# Changing a nanobody at the face of a RelE/ParE toxin

The binder, a nanobody, covers a largely hydrophobic patch of β-strands and neighboring loops, bordered by basic side chains. The target is an alphaproteobacterial RelE/ParE family toxin from a type II toxin-antitoxin system.

Target: MQPPVNVLQACFYMSKSGRQPVREWLLEMTREDRPTIGEDIKTLEYCWPVGMPRCRAIKGVRHMYEVRSNISDGRTARVLFLLNGGQMVLLHGFLK

Starting nanobody: EVQLVESGGGLVQAGGSLRLSCVASGIGSNLDFMAWYRQPPGNERDWVATILVDLALYADSVKGRFTVSRDNAKNTLYLQMNSLEPEDTATYYCWDYVNEIWGQGTLVTVSS

Structure prediction before any mutation:
């Protein structure tokens, strides 16, 4: 039995001004919803590739995807990321 | 309700330049995650460029020739198109990823 190995490594995009938009957005999430989003991102790290409904490729944009999390009150959290050399670079988060 | 209105299209000779504008309006409008797509005559809509916060991404076919930018004070997304080629002929649309709304499009015709 082999130990688990990450297929991808998630990291926060850092803007030129030093801001990390997804990190800041996650801090605005409730203590209930934040772990749900984190667990879905972690699932992609270990289980890539992952398809719908958890992960969707962004139409026409090479290497860009969104991970989707079902959170409280029937909402869906969407986190956009770019694949780069084994990294999931987390770019933008929003609710729907 | 968010609305997007493109303008700046027209007829231009190969090698020329155009600047397209996409004005966003309405409650909830936001330029943080926007894109340009284009639909050549008789073809499907193709991705051109995406702007996301301070990151810009481009399709290979336009990289180095097109520049996407925005002016938050005017709530306007821009596409600067240089070194235009006949294959750039298309209706250009802006797209708001968050609100999932298209503009009506602006036609660009590049003559040889």
């Amino acid at each position: 039995m082999q130990p688990p190995v990450n297929v991808l490594q998630a990291c926060f995009y850092m803007s030129k001004s030093g801001r990390q938009p997804v990190r800041e957005w996650l801090l605005e999430m409730t203590r209930e919803d934040r772990p749900t989003i984190g667990e879905d991102i972690k699932t992609l790290e270990y289980c890539w590739p992952v398809g719908m409904p958890r992960c969707r490729a962004i139409k026409g944009v090479r290497h860009m995807y969104e991970v989707r999390s079902n959170i409280s009150d029937g909402r869906t959290a969407r986190v956009l990321f770019l694949l780069n050399g084994g990294q999931m670079v987390l770019l933008h988060g929003f609710l729907k | 309700e968010v609305q997007l209105v493109e303008s700046g299209g027209g007829l231009v000779q190969a090698g020329g330049s155009l600047r397209l504008s996409c004005v966003a309006s309405g409650i909830g409008s936001n330029l943080d995650f926007m894109a340009w797509y284009r639909q050549p005559p008789g073809n499907e809509r193709d991705w051109v460029a995406t702007i996301l916060v301070d990151l810009a991404l481009y399709a290979d076919s336009v990289k180095g020739r097109f520049t996407v930018s925005r002016d938050n004070a005017k709530n306007t997304l821009y596409l600067q198109m240089n070194s235009l080629e006949p294959e750039d002929t298309a209706t250009y649309y802006c797209w708001d990823y968050v609100n999932e709304i298209w503009g009506q499009g602006t036609l660009v015709t590049v003559s040889s």

All structures and binding effects here come from evaluating computer-built interfaces, and none is measured. Numbering is sequential along each chain, without an antibody scheme. Changed residues always belong to the binder, and the residues they contact to the target. Each trial is compared with the running best, initially the starting nanobody.

Trial 1. F33M/V53I/E100W changes a CDR1 ring lying against L80 and H92, a CDR2 valine grazing P21, and a CDR3 glutamate paired with R78. Predicted binding is greatly reduced, and no reliable pose emerges. Losing the salt bridge may contribute, though the three changes cannot be separated.

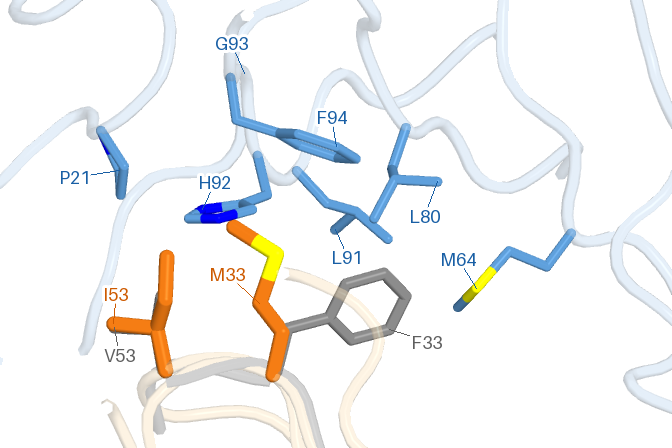
F33M and V53I are overlaid on the earlier pose near P21, L80 and H92, with old side chains gray, new ones orange and target residues blue. Here and below, any dashes link polar atoms that lie close in one sampled model; only those that persist from model to model count as bonds in the text.

Trial 2. In D32E/L52I/L57I, the aspartate has no stable partner, L52 rests on L91 and H92, and L57 brushes M64 and L82. The variant is predicted to bind more tightly and becomes the running best. I52 adds L80, E32 just reaches H92, and binder V53 settles against P21. Fuller hydrophobic packing is a plausible reason.

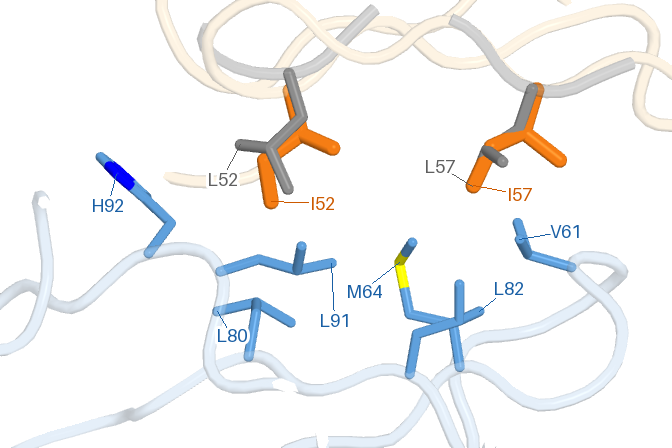
L52I and L57I are shown with target M64, L80, L82, L91 and H92.

Trial 3. D54L/I57V replaces an aspartate that hydrogen-bonds to Y13 and the K16 backbone, and an isoleucine skimming M64 and L82. The pair is predicted to be strongly deleterious, leaving the binding mode uncertain. Leucine's side chain cannot form those hydrogen bonds, a likely cost.

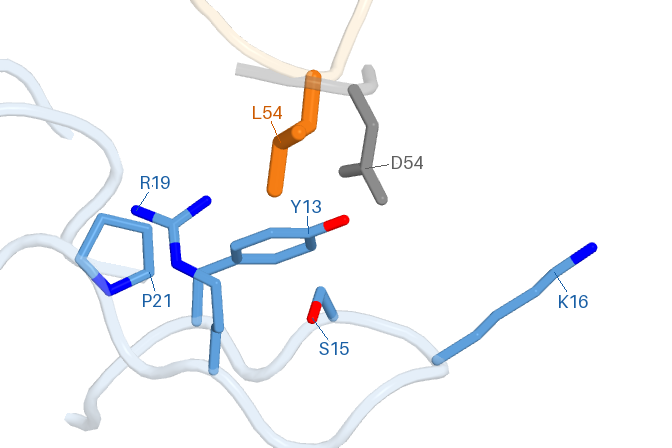
D54L is shown beside target Y13, S15 and K16.

Trial 4. S29R/I52E alters a serine with no lasting contact and the isoleucine on L80, L91 and H92. Predicted binding is improved, and both changes carry forward. E52 gives up L80 but hydrogen-bonds to H92 and, through its backbone, to Y13. Binder E32 and E44 pair with target R19 and K59, although binder Y37 loses its bond to the K59 backbone. The new polar contacts may explain the gain, but R29, still without a partner, could act indirectly.

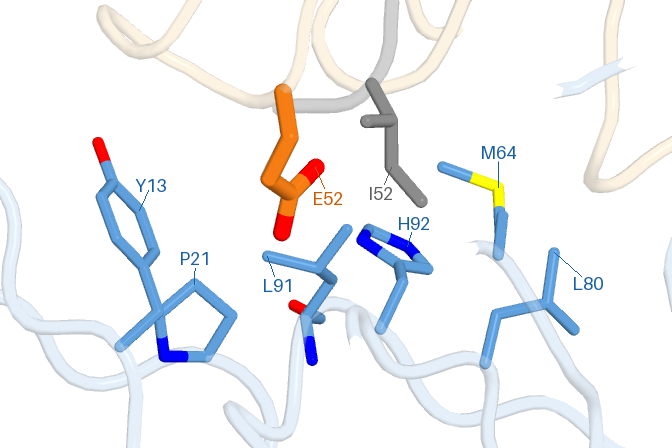
I52E is shown among target Y13, L80, L91 and H92.

Trial 5. E32Q/Y97R/E100R changes the glutamate paired with R19, a tyrosine covering M64 and L80, and the glutamate now bridging R78 and K96. This is predicted to destabilize the complex severely, and no dependable pose is found. Removing two acids and adding two arginines probably suits this basic surface poorly.

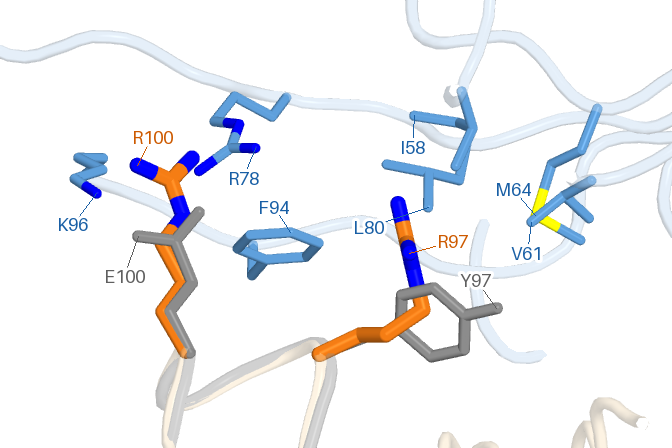
Y97R and E100R are overlaid on the earlier pose near target M64, R78, L80 and K96.

Trial 6. E32M/D54E/I57V involves the partner of R19, the aspartate bonded to Y13 and K16, and the isoleucine now resting on L82. The variant is predicted to bind much more weakly, with its placement unresolved. Glutamate keeps the charge at 54 but may be too long, and the lost R19 pairing or shorter valine could also matter.

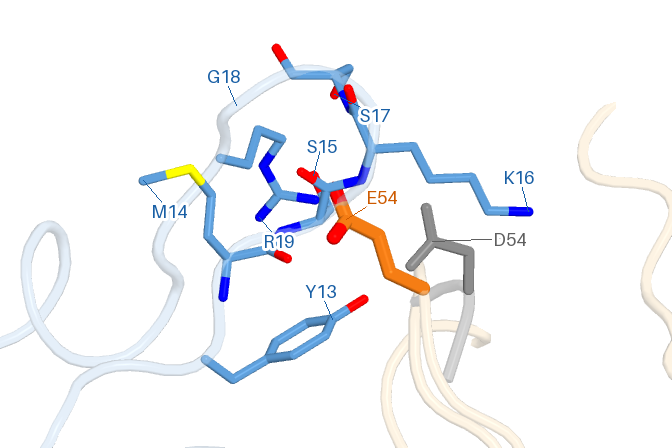
D54E is overlaid on the earlier pose beside target Y13, S15 and K16.

Trial 7. F33W/E52S/V53P changes the ring on L80 and H92, the glutamate contacting Y13, L91 and H92, and the valine against Y13 and S15. Predicted binding is sharply reduced, without a trustworthy pose. Tryptophan may crowd the strands, while serine shortens the reach at 52 and proline constrains CDR2.

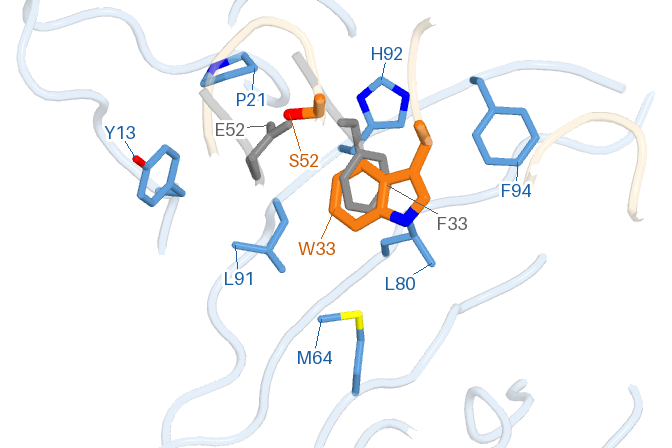
F33W and E52S are shown with target Y13, L80, L91 and H92.

Trial 8. D54P/L55F replaces the aspartate contacting Y13, S15 and K16, and a leucine leaning on Y13. Together they are predicted to weaken binding greatly, and the model settles on no clear pose. Proline lacks both the carboxylate and a backbone NH, so it likely disrupts the hydrogen bonds at 54.

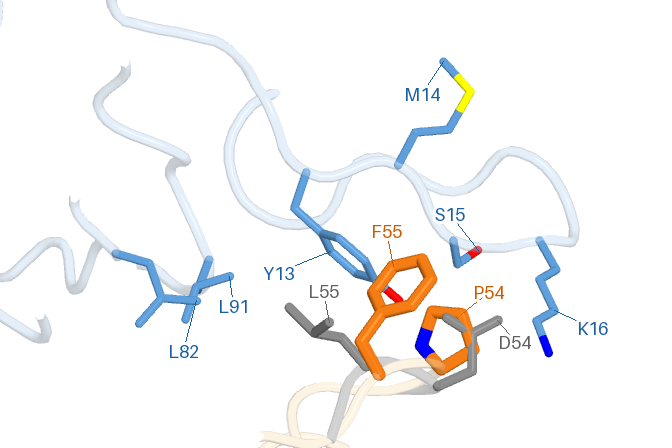
D54P and L55F are overlaid on the earlier pose near target Y13, S15, K16 and L91.

Trial 9. F33I/L55K changes the ring against L80 and H92 and the leucine on Y13. The result is predicted to be highly deleterious, with no convincing pose. Lysine may be unwelcome at a nonpolar contact on a basic target, though its effect is not isolated.

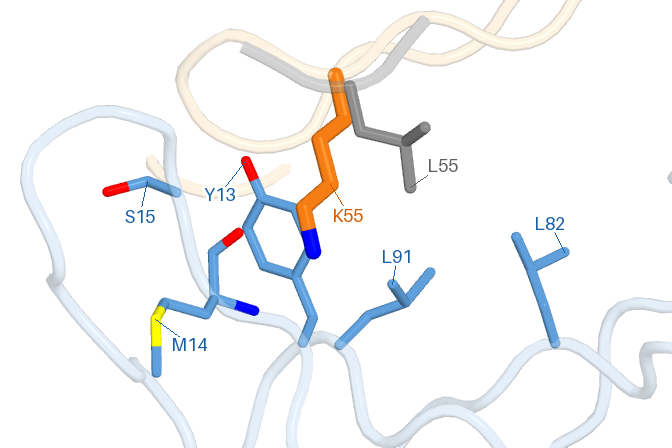
L55K is overlaid on the earlier pose near target Y13, L82 and L91.

Trial 10. F33L/L55H revisits the same residues, which contact L80 and H92, and Y13, respectively. Predicted binding is again much reduced and the pose uncertain. Position 55 may prefer an aliphatic side chain, but the change at 33 could equally be responsible.

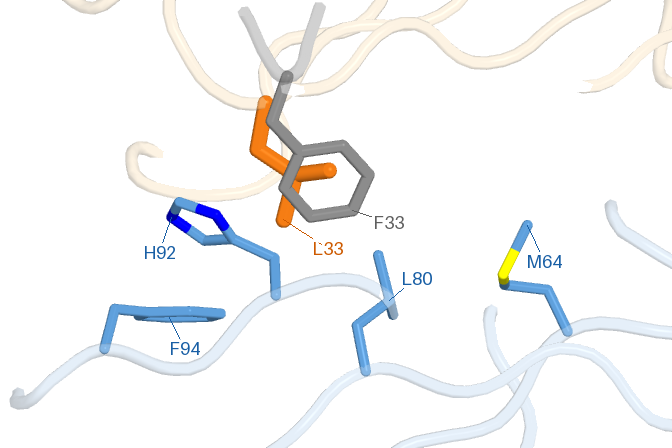
F33L is shown with target M64, L80, H92 and F94.

Trial 11. F33A alone trims the ring on L80 and H92 to a methyl group. It is predicted to be beneficial and joins the running best. A33 keeps contact with H92, which binder E32 now also packs against, while binder E44 loses its salt bridge to K59. Less bulk may let CDR1 sit more comfortably on the strands.

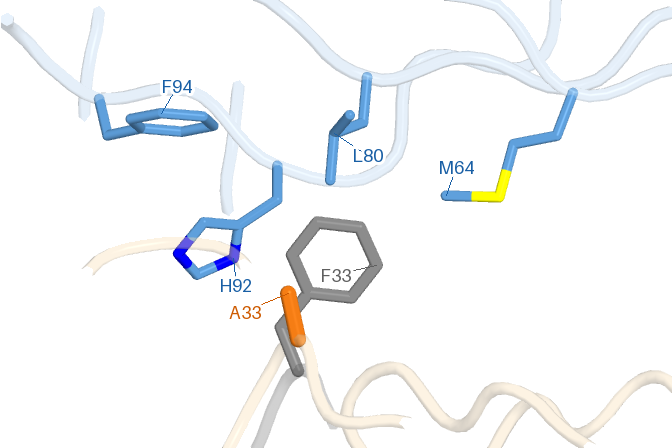
F33A is shown facing target L80 and H92.

Trial 12. V53T/V98R changes the valine on Y13 and S15, and a CDR3 valine that packs against F94 and bonds to K96 through its backbone. The variant is predicted to bind far more weakly. Both packing contacts survive, but the K96 bond disappears, as do binder E32's pairing with R19 and binder E52's contacts with Y13. Arginine near K96 may be repelled, unsettling the wider interface.

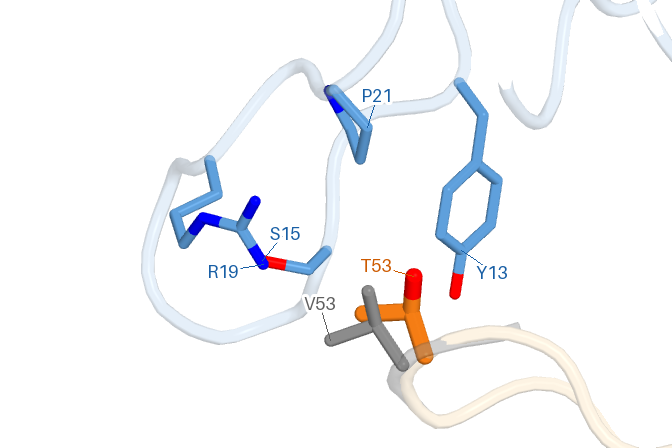
V53T is shown near target Y13, S15 and P21.

Trial 13. E52Y alone replaces the glutamate touching Y13, L91 and H92. It is predicted to destabilize the complex substantially. Y52 retains only L91, and binder T50, V53 and D54 each lose a contact. The ring is probably too bulky, displacing the surrounding CDR2.

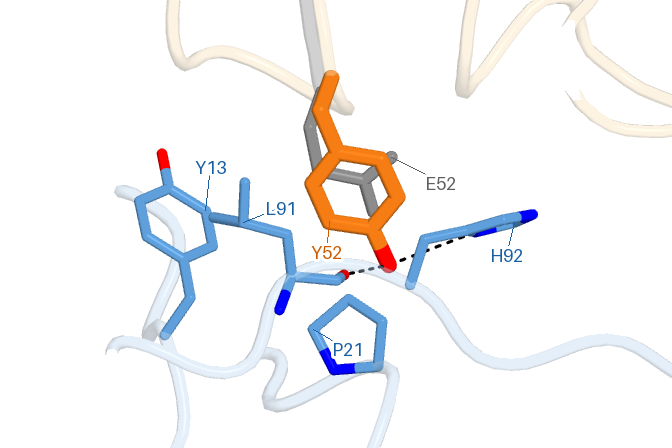
E52Y is shown among target Y13, L91 and H92.

Trial 14. I57V/E100I changes the isoleucine on L82 and the glutamate bridging R78 and K96. Predicted binding is greatly reduced, with no credible pose. Lost charge pairing is a likely cause, although I57V also appears in two earlier variants with much weaker predicted binding.

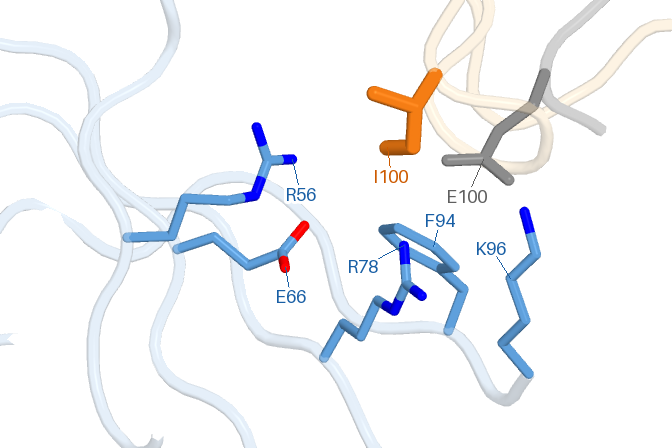
E100I is shown beside target R56, R78 and K96.

Trial 15. E52I/N99G restores isoleucine at the position contacting Y13, L91 and H92, and removes an asparagine side chain grazing K96. The pair is predicted to strengthen binding and becomes the running best. I52 packs on M64, L91 and H92, and binder V53 and L55 regain P21 and L91, while binder E32 loses R19. G99 still only skims K96. Hydrophobic packing or glycine's flexibility may help, but the contacts do not explain why opposite swaps at 52 both accompany gains.

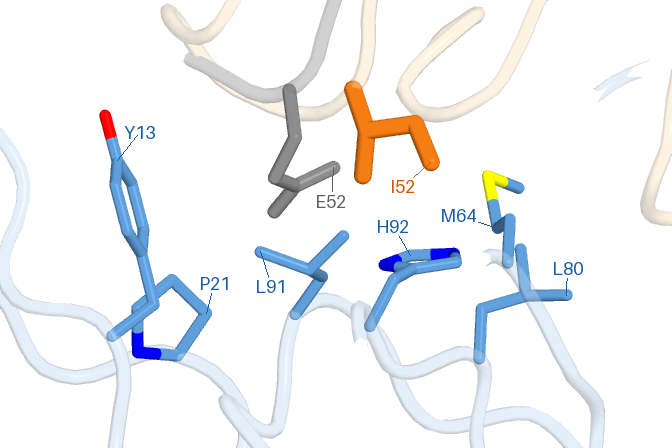
E52I is shown among target M64, L91 and H92.

Trial 16. T50Q/I52M/D54F changes a threonine on M64, the isoleucine on M64, L91 and H92, and the aspartate bonded to Y13 and K16. The set is predicted to be strongly deleterious. Q50 keeps M64, but M52 loses it. F54 lies against S15, R19 and P21, and binder V53 leaves Y13 and P21. The new packing apparently cannot replace the aspartate's hydrogen bonds.

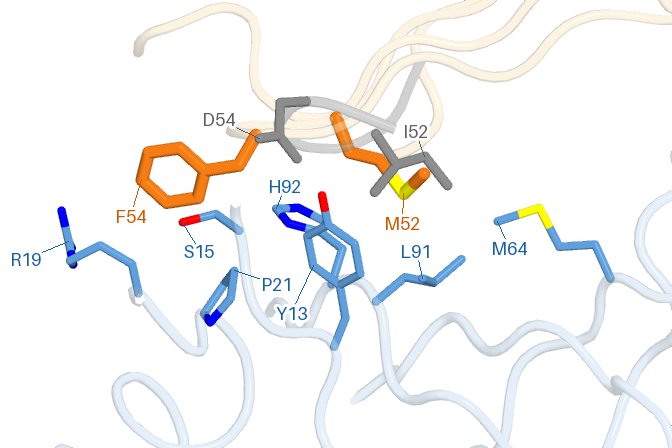
I52M and D54F are shown with target Y13, S15, R19, P21, L91 and H92.

Trial 17. A33T/I57Y/Y97L changes an alanine now only brushing L80 and H92, an isoleucine lightly touching V61, M64 and L82, and the tyrosine spanning I58, M64 and L80. The variant is predicted to bind much more weakly. T33 gains a hydrogen bond to H92, and Y57 one to the R62 backbone. However, L97 trades I58 and M64 for F94, and binder L55 and E100 lose L91 and R56. These losses may outweigh the added bonds.

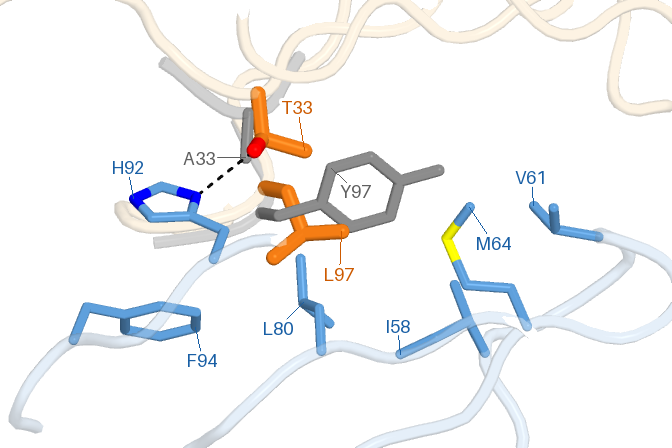
A33T and Y97L are shown with target I58, M64, L80, H92 and F94.

The overall best is the trial 15 design, carrying S29R/D32E/F33A/L52I/L57I/N99G. It is predicted to bind far more tightly than the start, and its interface is modelled with confidence.

Final nanobody: EVQLVESGGGLVQAGGSLRLSCVASGIGRNLEAMAWYRQPPGNERDWVATIIVDLAIYADSVKGRFTVSRDNAKNTLYLQMNSLEPEDTATYYCWDYVGEIWGQGTLVTVSS

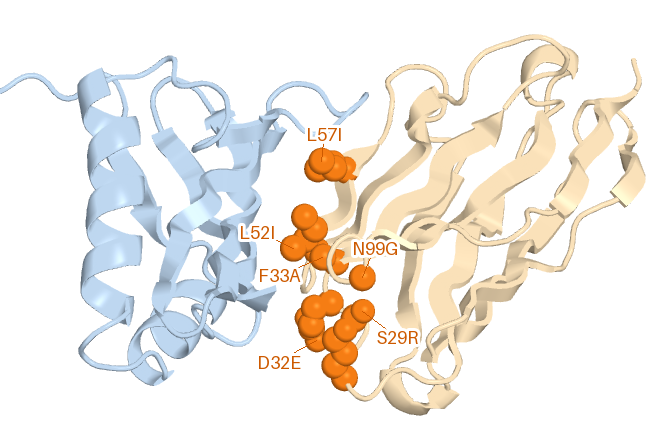
The final complex shows the target in pale blue, the binder in pale orange, and side chains that differ from the start as orange spheres.

The predictions favor moderately sized hydrophobic residues in CDR2: binder I52 on target M64, L91 and H92, V53 on Y13 and P21, and L55 on Y13 and L91. Glutamate also works at 52 in the models. In CDR3, binder Y97 covers I58, M64 and L80, and V98 meets F94. Framework W47 and Y37, never varied, hold the target's K59 to V61 loop.

Two binder acids appear worth keeping: D54 for hydrogen bonds to Y13 and the K16 backbone, and E100 for salt bridges to R56, R78 and K96. Every variant replacing either has much weaker predicted binding, though always alongside other changes. The same caveat applies to avoiding valine at 57 and positive charge at 55, 97, 98 or 100. The clearest preferences come from the single changes: the predictions favor a small alanine over phenylalanine at 33, and disfavor a bulky tyrosine at 52.